Client: What is the target?

Consultant: A DUF2267 domain-containing protein from Hyphomicrobiales, possibly just one domain of it. The site is largely helical, with hydrophobic side chains bordered by loops and acidic residues.

Client: The target sequence is: MNEIISRIAAAAGISEETALEAVTIILNFLKKDGPQEEVDKVIAAMPGAENLVSAEERGGGMLGNMLGGAMGAMGALNKLTSAGLDMGEIQTVTRELVKVAREHAGDEIVDKVIDGIPGLGQIV

The starting antibody Fv, numbered sequentially along each chain, is: VH: QVQLVQSGGEVKKPGASVKVSCKASGYTSTFYEDSWVRQAPGQGLEWMGWIFPAFRAKNYEQKFQGRVTMTTDTSTGTAYMELRSLTSDDTAVYYCARYDLGNKKSSGYDLNIVWGQGTTVTVSS VL: DIQLTQSPDSLAVSLGERATINCKSSQSLQATNSDRHFLAWYQQKPGQPPKLLIYWASIRDSGVPDRFSGSGSGTDFTLTISSLQAEDVAVYYCQQHNFVSSTFGGGTKVDIK

Consultant: All structures and binding effects here are computed predictions, not measurements.

Client: The first step is heavy-chain A54->L + light-chain F99->N. A54 bonds backbone to backbone with target G119, and F99 lies against target M74, L77, N78 and T81.

Consultant: A large predicted loss, with no reliable pose. Asparagine probably covers that mostly hydrophobic patch poorly, though leucine could also crowd the G119 loop.

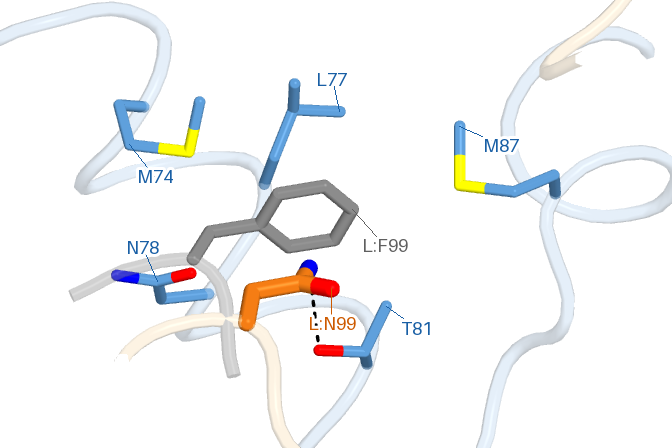
Light-chain F99->N by target M74, L77, N78, T81 and M87, with the old side chain gray, the new orange and the target blue. Here and below, any dashes link polar atoms that lie close in one sampled model; the discussion ignores those that don't recur across predictions.

Client: What about heavy-chain A54->Q + R56->H + N103->F + G108->P? Besides A54's bond, R56 grazes target P118 and G108 grazes target D86; N103 has no stable partner.

Consultant: The predicted loss is large. Without a credible pose, no mutation can be singled out.

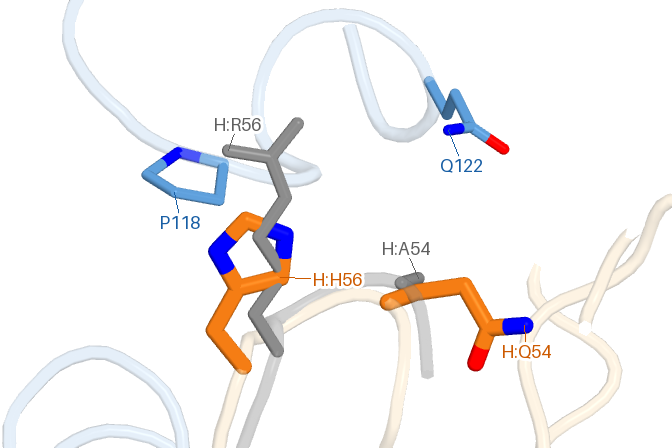
Heavy-chain A54->Q + R56->H near target P118 and Q122.

Client: Next, heavy-chain G108->S + light-chain N33->L. G108 skims target D86; N33 hydrogen-bonds to target E21 and the A83 backbone.

Consultant: A predicted gain, making this the running best. L33 rests against target E17, T18, E21 and A83, with a backbone bond to A83, and light-chain R36 settles against D86. S108 still only skims D86, so leucine covering the helix surface is the likelier cause.

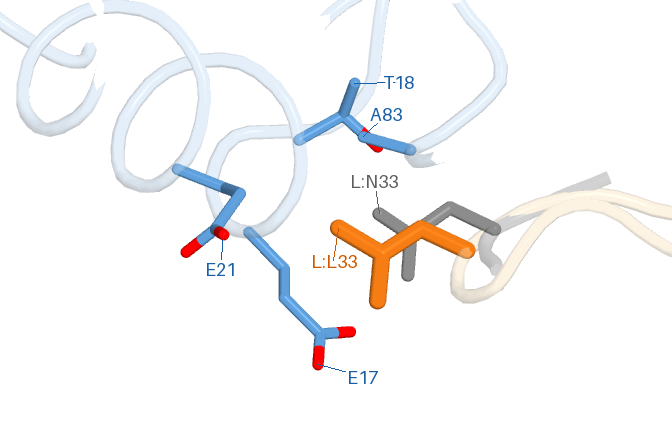
Light-chain N33->L with target E17, T18, E21 and A83.

Client: And light-chain T32->R + F99->M? T32 shares a backbone bond with target S82, and F99's patch now includes target M87.

Consultant: That gives a predicted loss. R32 keeps the bond and adds a salt bridge to target E21, but M99 gives up T81 and M87. Either mutation could be responsible.

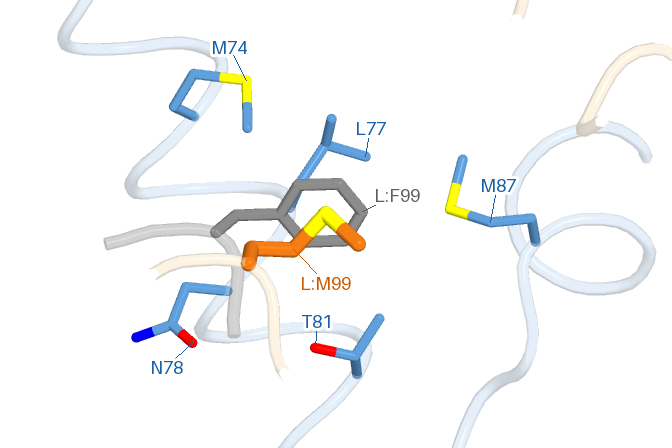
Light-chain F99->M with target M74, L77, N78, T81 and M87.

Client: Consider heavy-chain N59->D + light-chain L33->P + F38->Y + F99->Y. N59 touches target M71 and F38 touches target T81 and S82; L33 and F99 sit as before.

Consultant: No dependable pose emerges, a large predicted loss. Proline may distort the loop that bonds to A83, but the other mutations are suspects too.

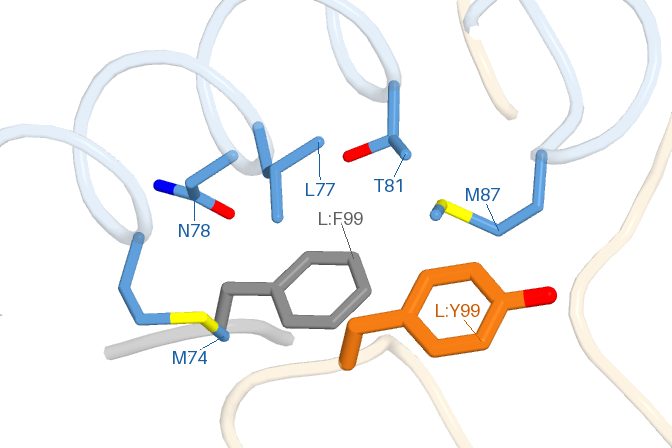
Light-chain F99->Y by target M74, L77, N78, T81 and M87.

Client: How about heavy-chain S107->G + L111->D + light-chain F38->L + F99->L? S107 brushes target D86 and M87, L111 has no lasting contact, and both phenylalanines meet T81.

Consultant: The result is a predicted loss. L38 hardly reaches T81 and S82, L99 retains only M74 and L77, and light-chain R36 loses its D86 salt bridge. The leucines seem too short to replace the rings.

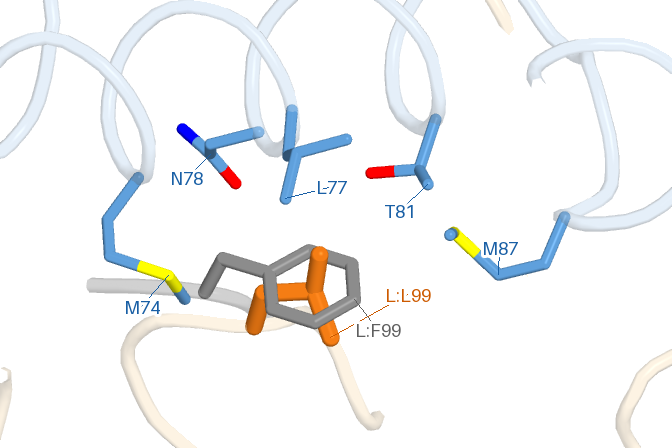
Light-chain F99->L with target M74, L77, N78, T81 and M87.

Client: Then heavy-chain S106->A + light-chain L33->V? S106 grazes target G88, while L33 covers E17, T18, E21 and A83.

Consultant: Essentially no predicted change, so the running best stays. A106 makes no steady contact. V33 covers the same residues without the backbone bond, suggesting a smaller hydrophobic side chain suffices.

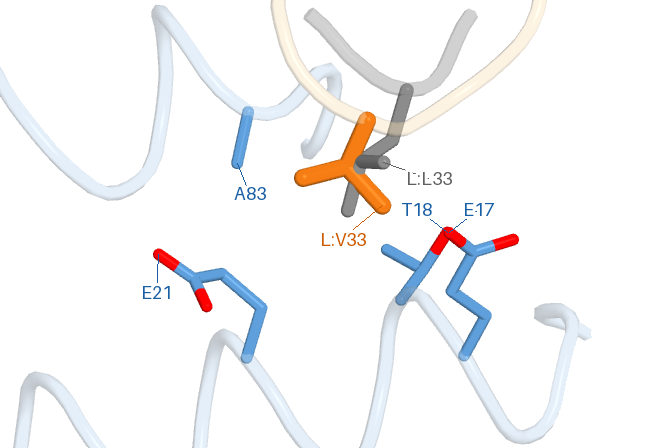
Light-chain L33->V with target E17, T18, E21 and A83.

Client: Now heavy-chain A54->D + light-chain S34->Q. A54 has its G119 bond, and S34 lightly touches target A83 and G84.

Consultant: This brings a predicted loss. D54 keeps the bond, and Q34 meets target T18 and G84 and bonds to A83's backbone, though light-chain R36 no longer lies against D86. The contacts don't clearly explain it.

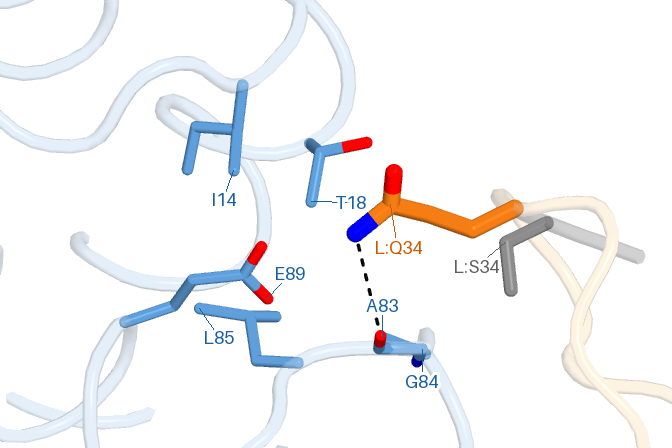
Light-chain S34->Q near target I14, T18, A83, G84, L85 and E89.

Client: What of heavy-chain F52->M + S107->G + light-chain T32->R + F99->Q? F52 leans on target M74, S107 brushes D86 and M87, T32 bonds to S82, and F99 fills its patch.

Consultant: They produce a predicted loss. R32 bridges to E21, but Q99 merely grazes N78, M52 shifts to L77, and heavy-chain F55 leaves M74. Thinner hydrophobic coverage is a plausible cause.

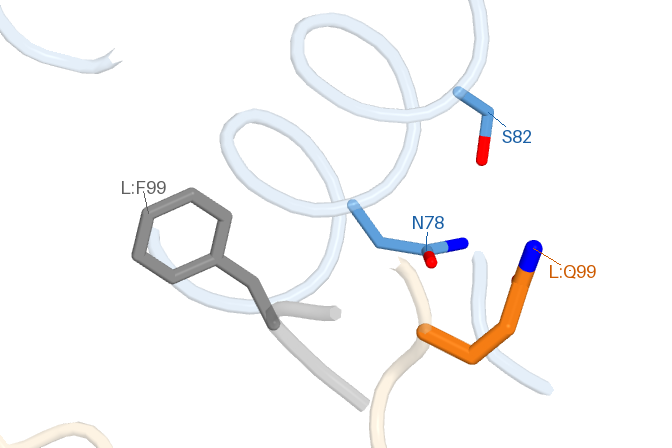
Light-chain F99->Q near target N78 and S82, with the old binder laid onto the new pose.

Client: And light-chain R36->K + F99->R? R36 bonds to target G84's backbone and forms salt bridges with D86 and E89; F99 covers the M74 patch.

Consultant: A large predicted loss, leaving no trustworthy pose. Lysine may not reproduce arginine's network, and a charge at 99 probably suits the hydrophobic patch badly.

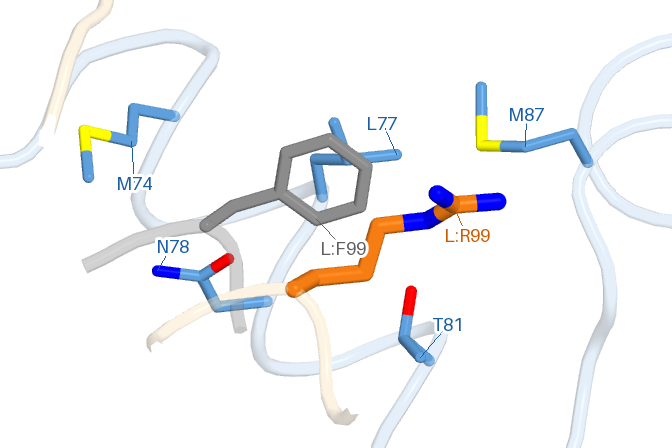
Light-chain F99->R by target M74, L77, N78, T81 and M87.

Client: Next is light-chain F38->Y + N98->S. F38 contacts target T81 and S82, and N98 contacts N78.

Consultant: The prediction is about level, and neither is kept. Y38 hydrogen-bonds to T81's backbone and S98 to N78, perhaps offset by heavy-chain W50 leaving M71 and heavy-chain L101 leaving M87.

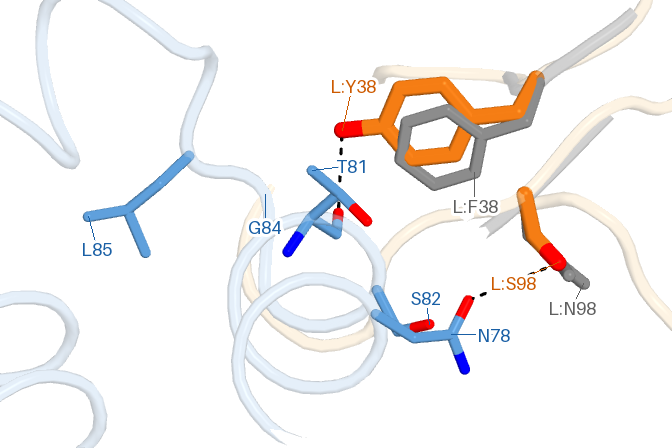
Light-chain F38->Y + N98->S near target N78, T81, S82, G84 and L85.

Client: Take heavy-chain L101->F + light-chain S34->R + F99->M + V100->L. L101 touches target M87, S34 skims A83 and G84, F99 covers its patch, and V100 touches N78.

Consultant: A predicted gain, and all carry into the running best. F101 keeps M87 and adds a backbone bond to target Q91. R34 bonds to G84's backbone and bridges to E89. M99 spans M74, L77, N78 and T81, while L100 extends to M74. Charge pairing and fuller hydrophobic coverage may both help; the credit can't be divided.

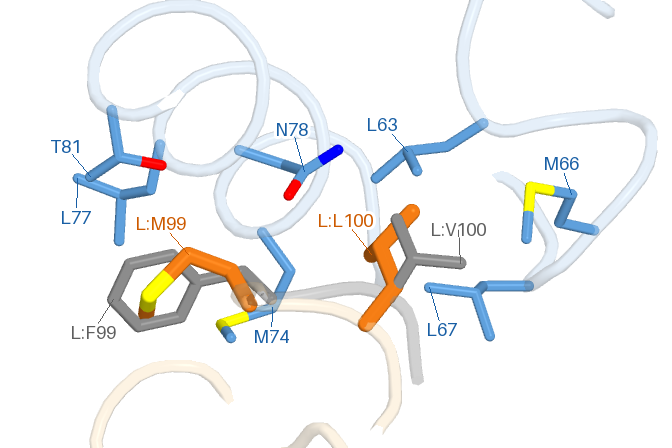
Light-chain F99->M + V100->L near target M74, L77, N78 and T81.

Client: What about heavy-chain F52->R + A57->R? F52 rests on target M74, and A57 just reaches M71 and M74.

Consultant: The predicted loss is large, and the pose becomes unreliable. These methionines likely make poor partners for bulky positive charges.

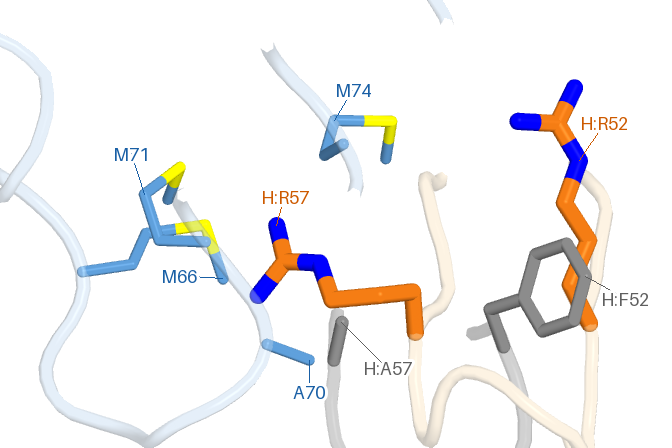
Heavy-chain F52->R + A57->R by target M66, A70, M71 and M74.

Client: Then heavy-chain S106->P + S107->G? S106 grazes target G88, and S107 now has no stable contact.

Consultant: The pair gives a predicted gain and joins the running best. P106 nestles against target A12, G88, E89 and T92, G107's backbone bonds to D86, and heavy-chain K104 reaches M87. Rigid proline beside flexible glycine may shape a better-fitting turn.

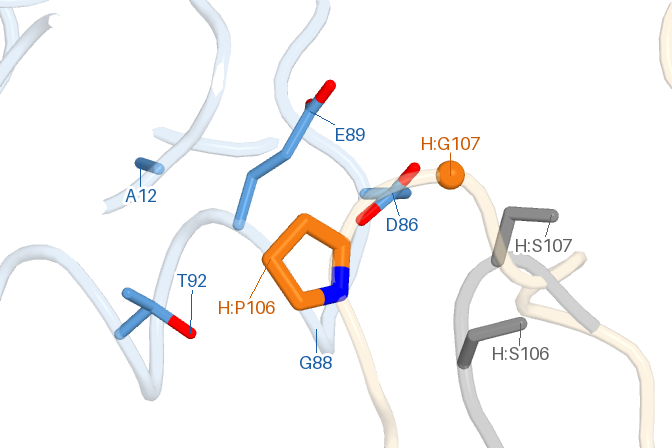
Heavy-chain S106->P + S107->G near target A12, D86, G88, E89 and T92, with the old binder laid onto the new pose.

Client: How do heavy-chain F52->I + light-chain T32->R fare? F52 contacts target M74, and T32 bonds to S82.

Consultant: They yield a predicted loss. I52 keeps M74, and R32 adds A83 and the E21 bridge, but heavy-chain F55 loses M74 and heavy-chain K104 loses M87. The bridge apparently cannot compensate.

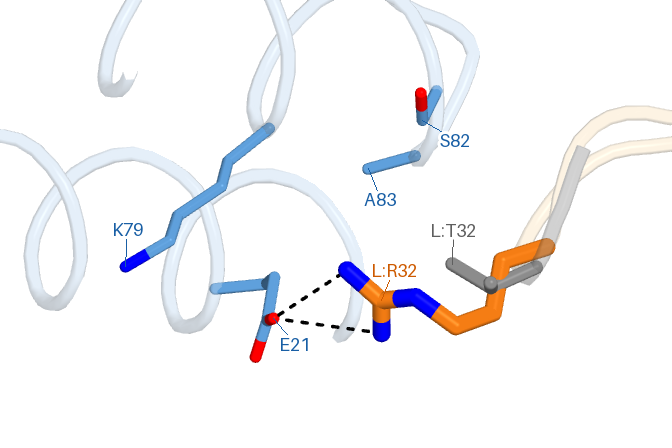
Light-chain T32->R near target E21, K79, S82 and A83.

Client: And heavy-chain A57->L + light-chain T32->R? A57 now touches target A70; T32 has its S82 bond.

Consultant: Again a predicted loss. R32 bridges to E21 and L57 adds M74, possibly displacing heavy-chain F52, which moves to M87. Heavy-chain A54's G119 bond disappears too. Every step with R32 loses, though none tests it alone.

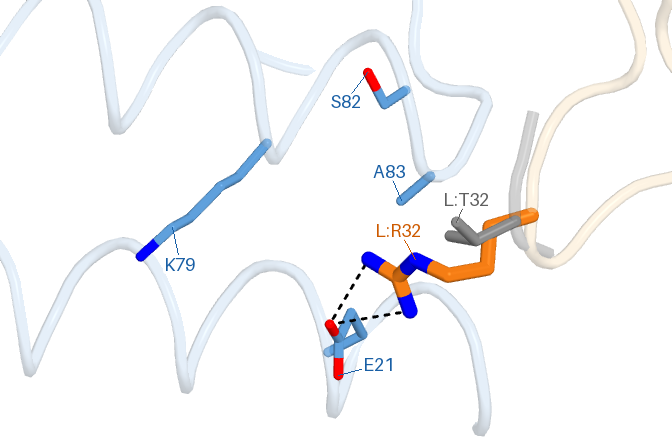
Light-chain T32->R beside target E21, K79, S82 and A83.

Client: Consider heavy-chain F52->M + P106->S + light-chain T32->P + F38->L. F52 meets target M74, P106 meets A12, G88, E89 and T92, T32 bonds to S82, and F38 meets T81 and S82.

Consultant: A large predicted loss. M52 shifts to L77, S106 keeps A12 and T92 but drops G88 and E89, P32 loses the backbone bond, and L38 falls out of steady contact. Several anchors seem to weaken together.

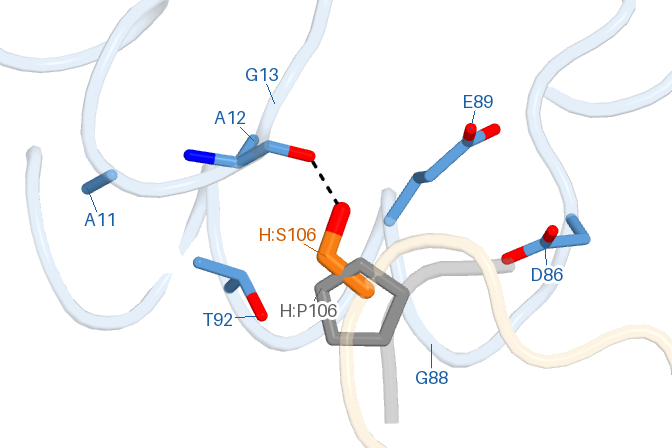
Heavy-chain P106->S near target A12, D86, G88, E89 and T92.

Client: Which design is best overall?

Consultant: The one carrying heavy-chain L101->F + S106->P + S107->G + G108->S and light-chain N33->L + S34->R + F99->M + V100->L. It shows a large predicted gain over the start, with a moderately confident interface.

Its sequence is: VH: QVQLVQSGGEVKKPGASVKVSCKASGYTSTFYEDSWVRQAPGQGLEWMGWIFPAFRAKNYEQKFQGRVTMTTDTSTGTAYMELRSLTSDDTAVYYCARYDFGNKKPGSYDLNIVWGQGTTVTVSS VL: DIQLTQSPDSLAVSLGERATINCKSSQSLQATLRDRHFLAWYQQKPGQPPKLLIYWASIRDSGVPDRFSGSGSGTDFTLTISSLQAEDVAVYYCQQHNMLSSTFGGGTKVDIK

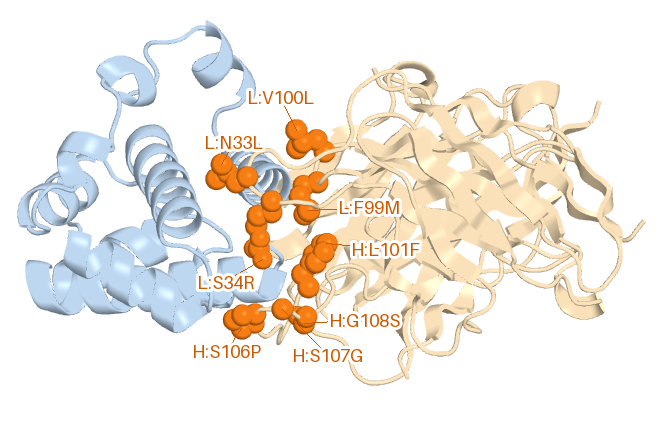
The final complex, target pale blue and binder pale orange, with side chains that differ from the start as orange spheres.

Client: So what does this target want?

Consultant: The predictions favor hydrophobic coverage around target M74 and L77, from aromatic heavy-chain W50, F52 and F55, methionine or phenylalanine at light-chain 99, and leucine at light-chain 100. In the light chain they also favor an aromatic at 38 against T81, leucine or valine at 33 against A83, and arginines at 34 and 36 facing the acidic D86 and E89 region. In the heavy chain, F101 covers M87, P106 and G107 fit beside G88 and D86, and small A54 bonds to G119.

They disfavor polar or charged replacements at light-chain 99, arginines facing the methionines, substitutes for heavy-chain F52 or A54, leucine at light-chain 38, and arginine or proline at light-chain 32. Because mutations always come in groups, each preference is an inference.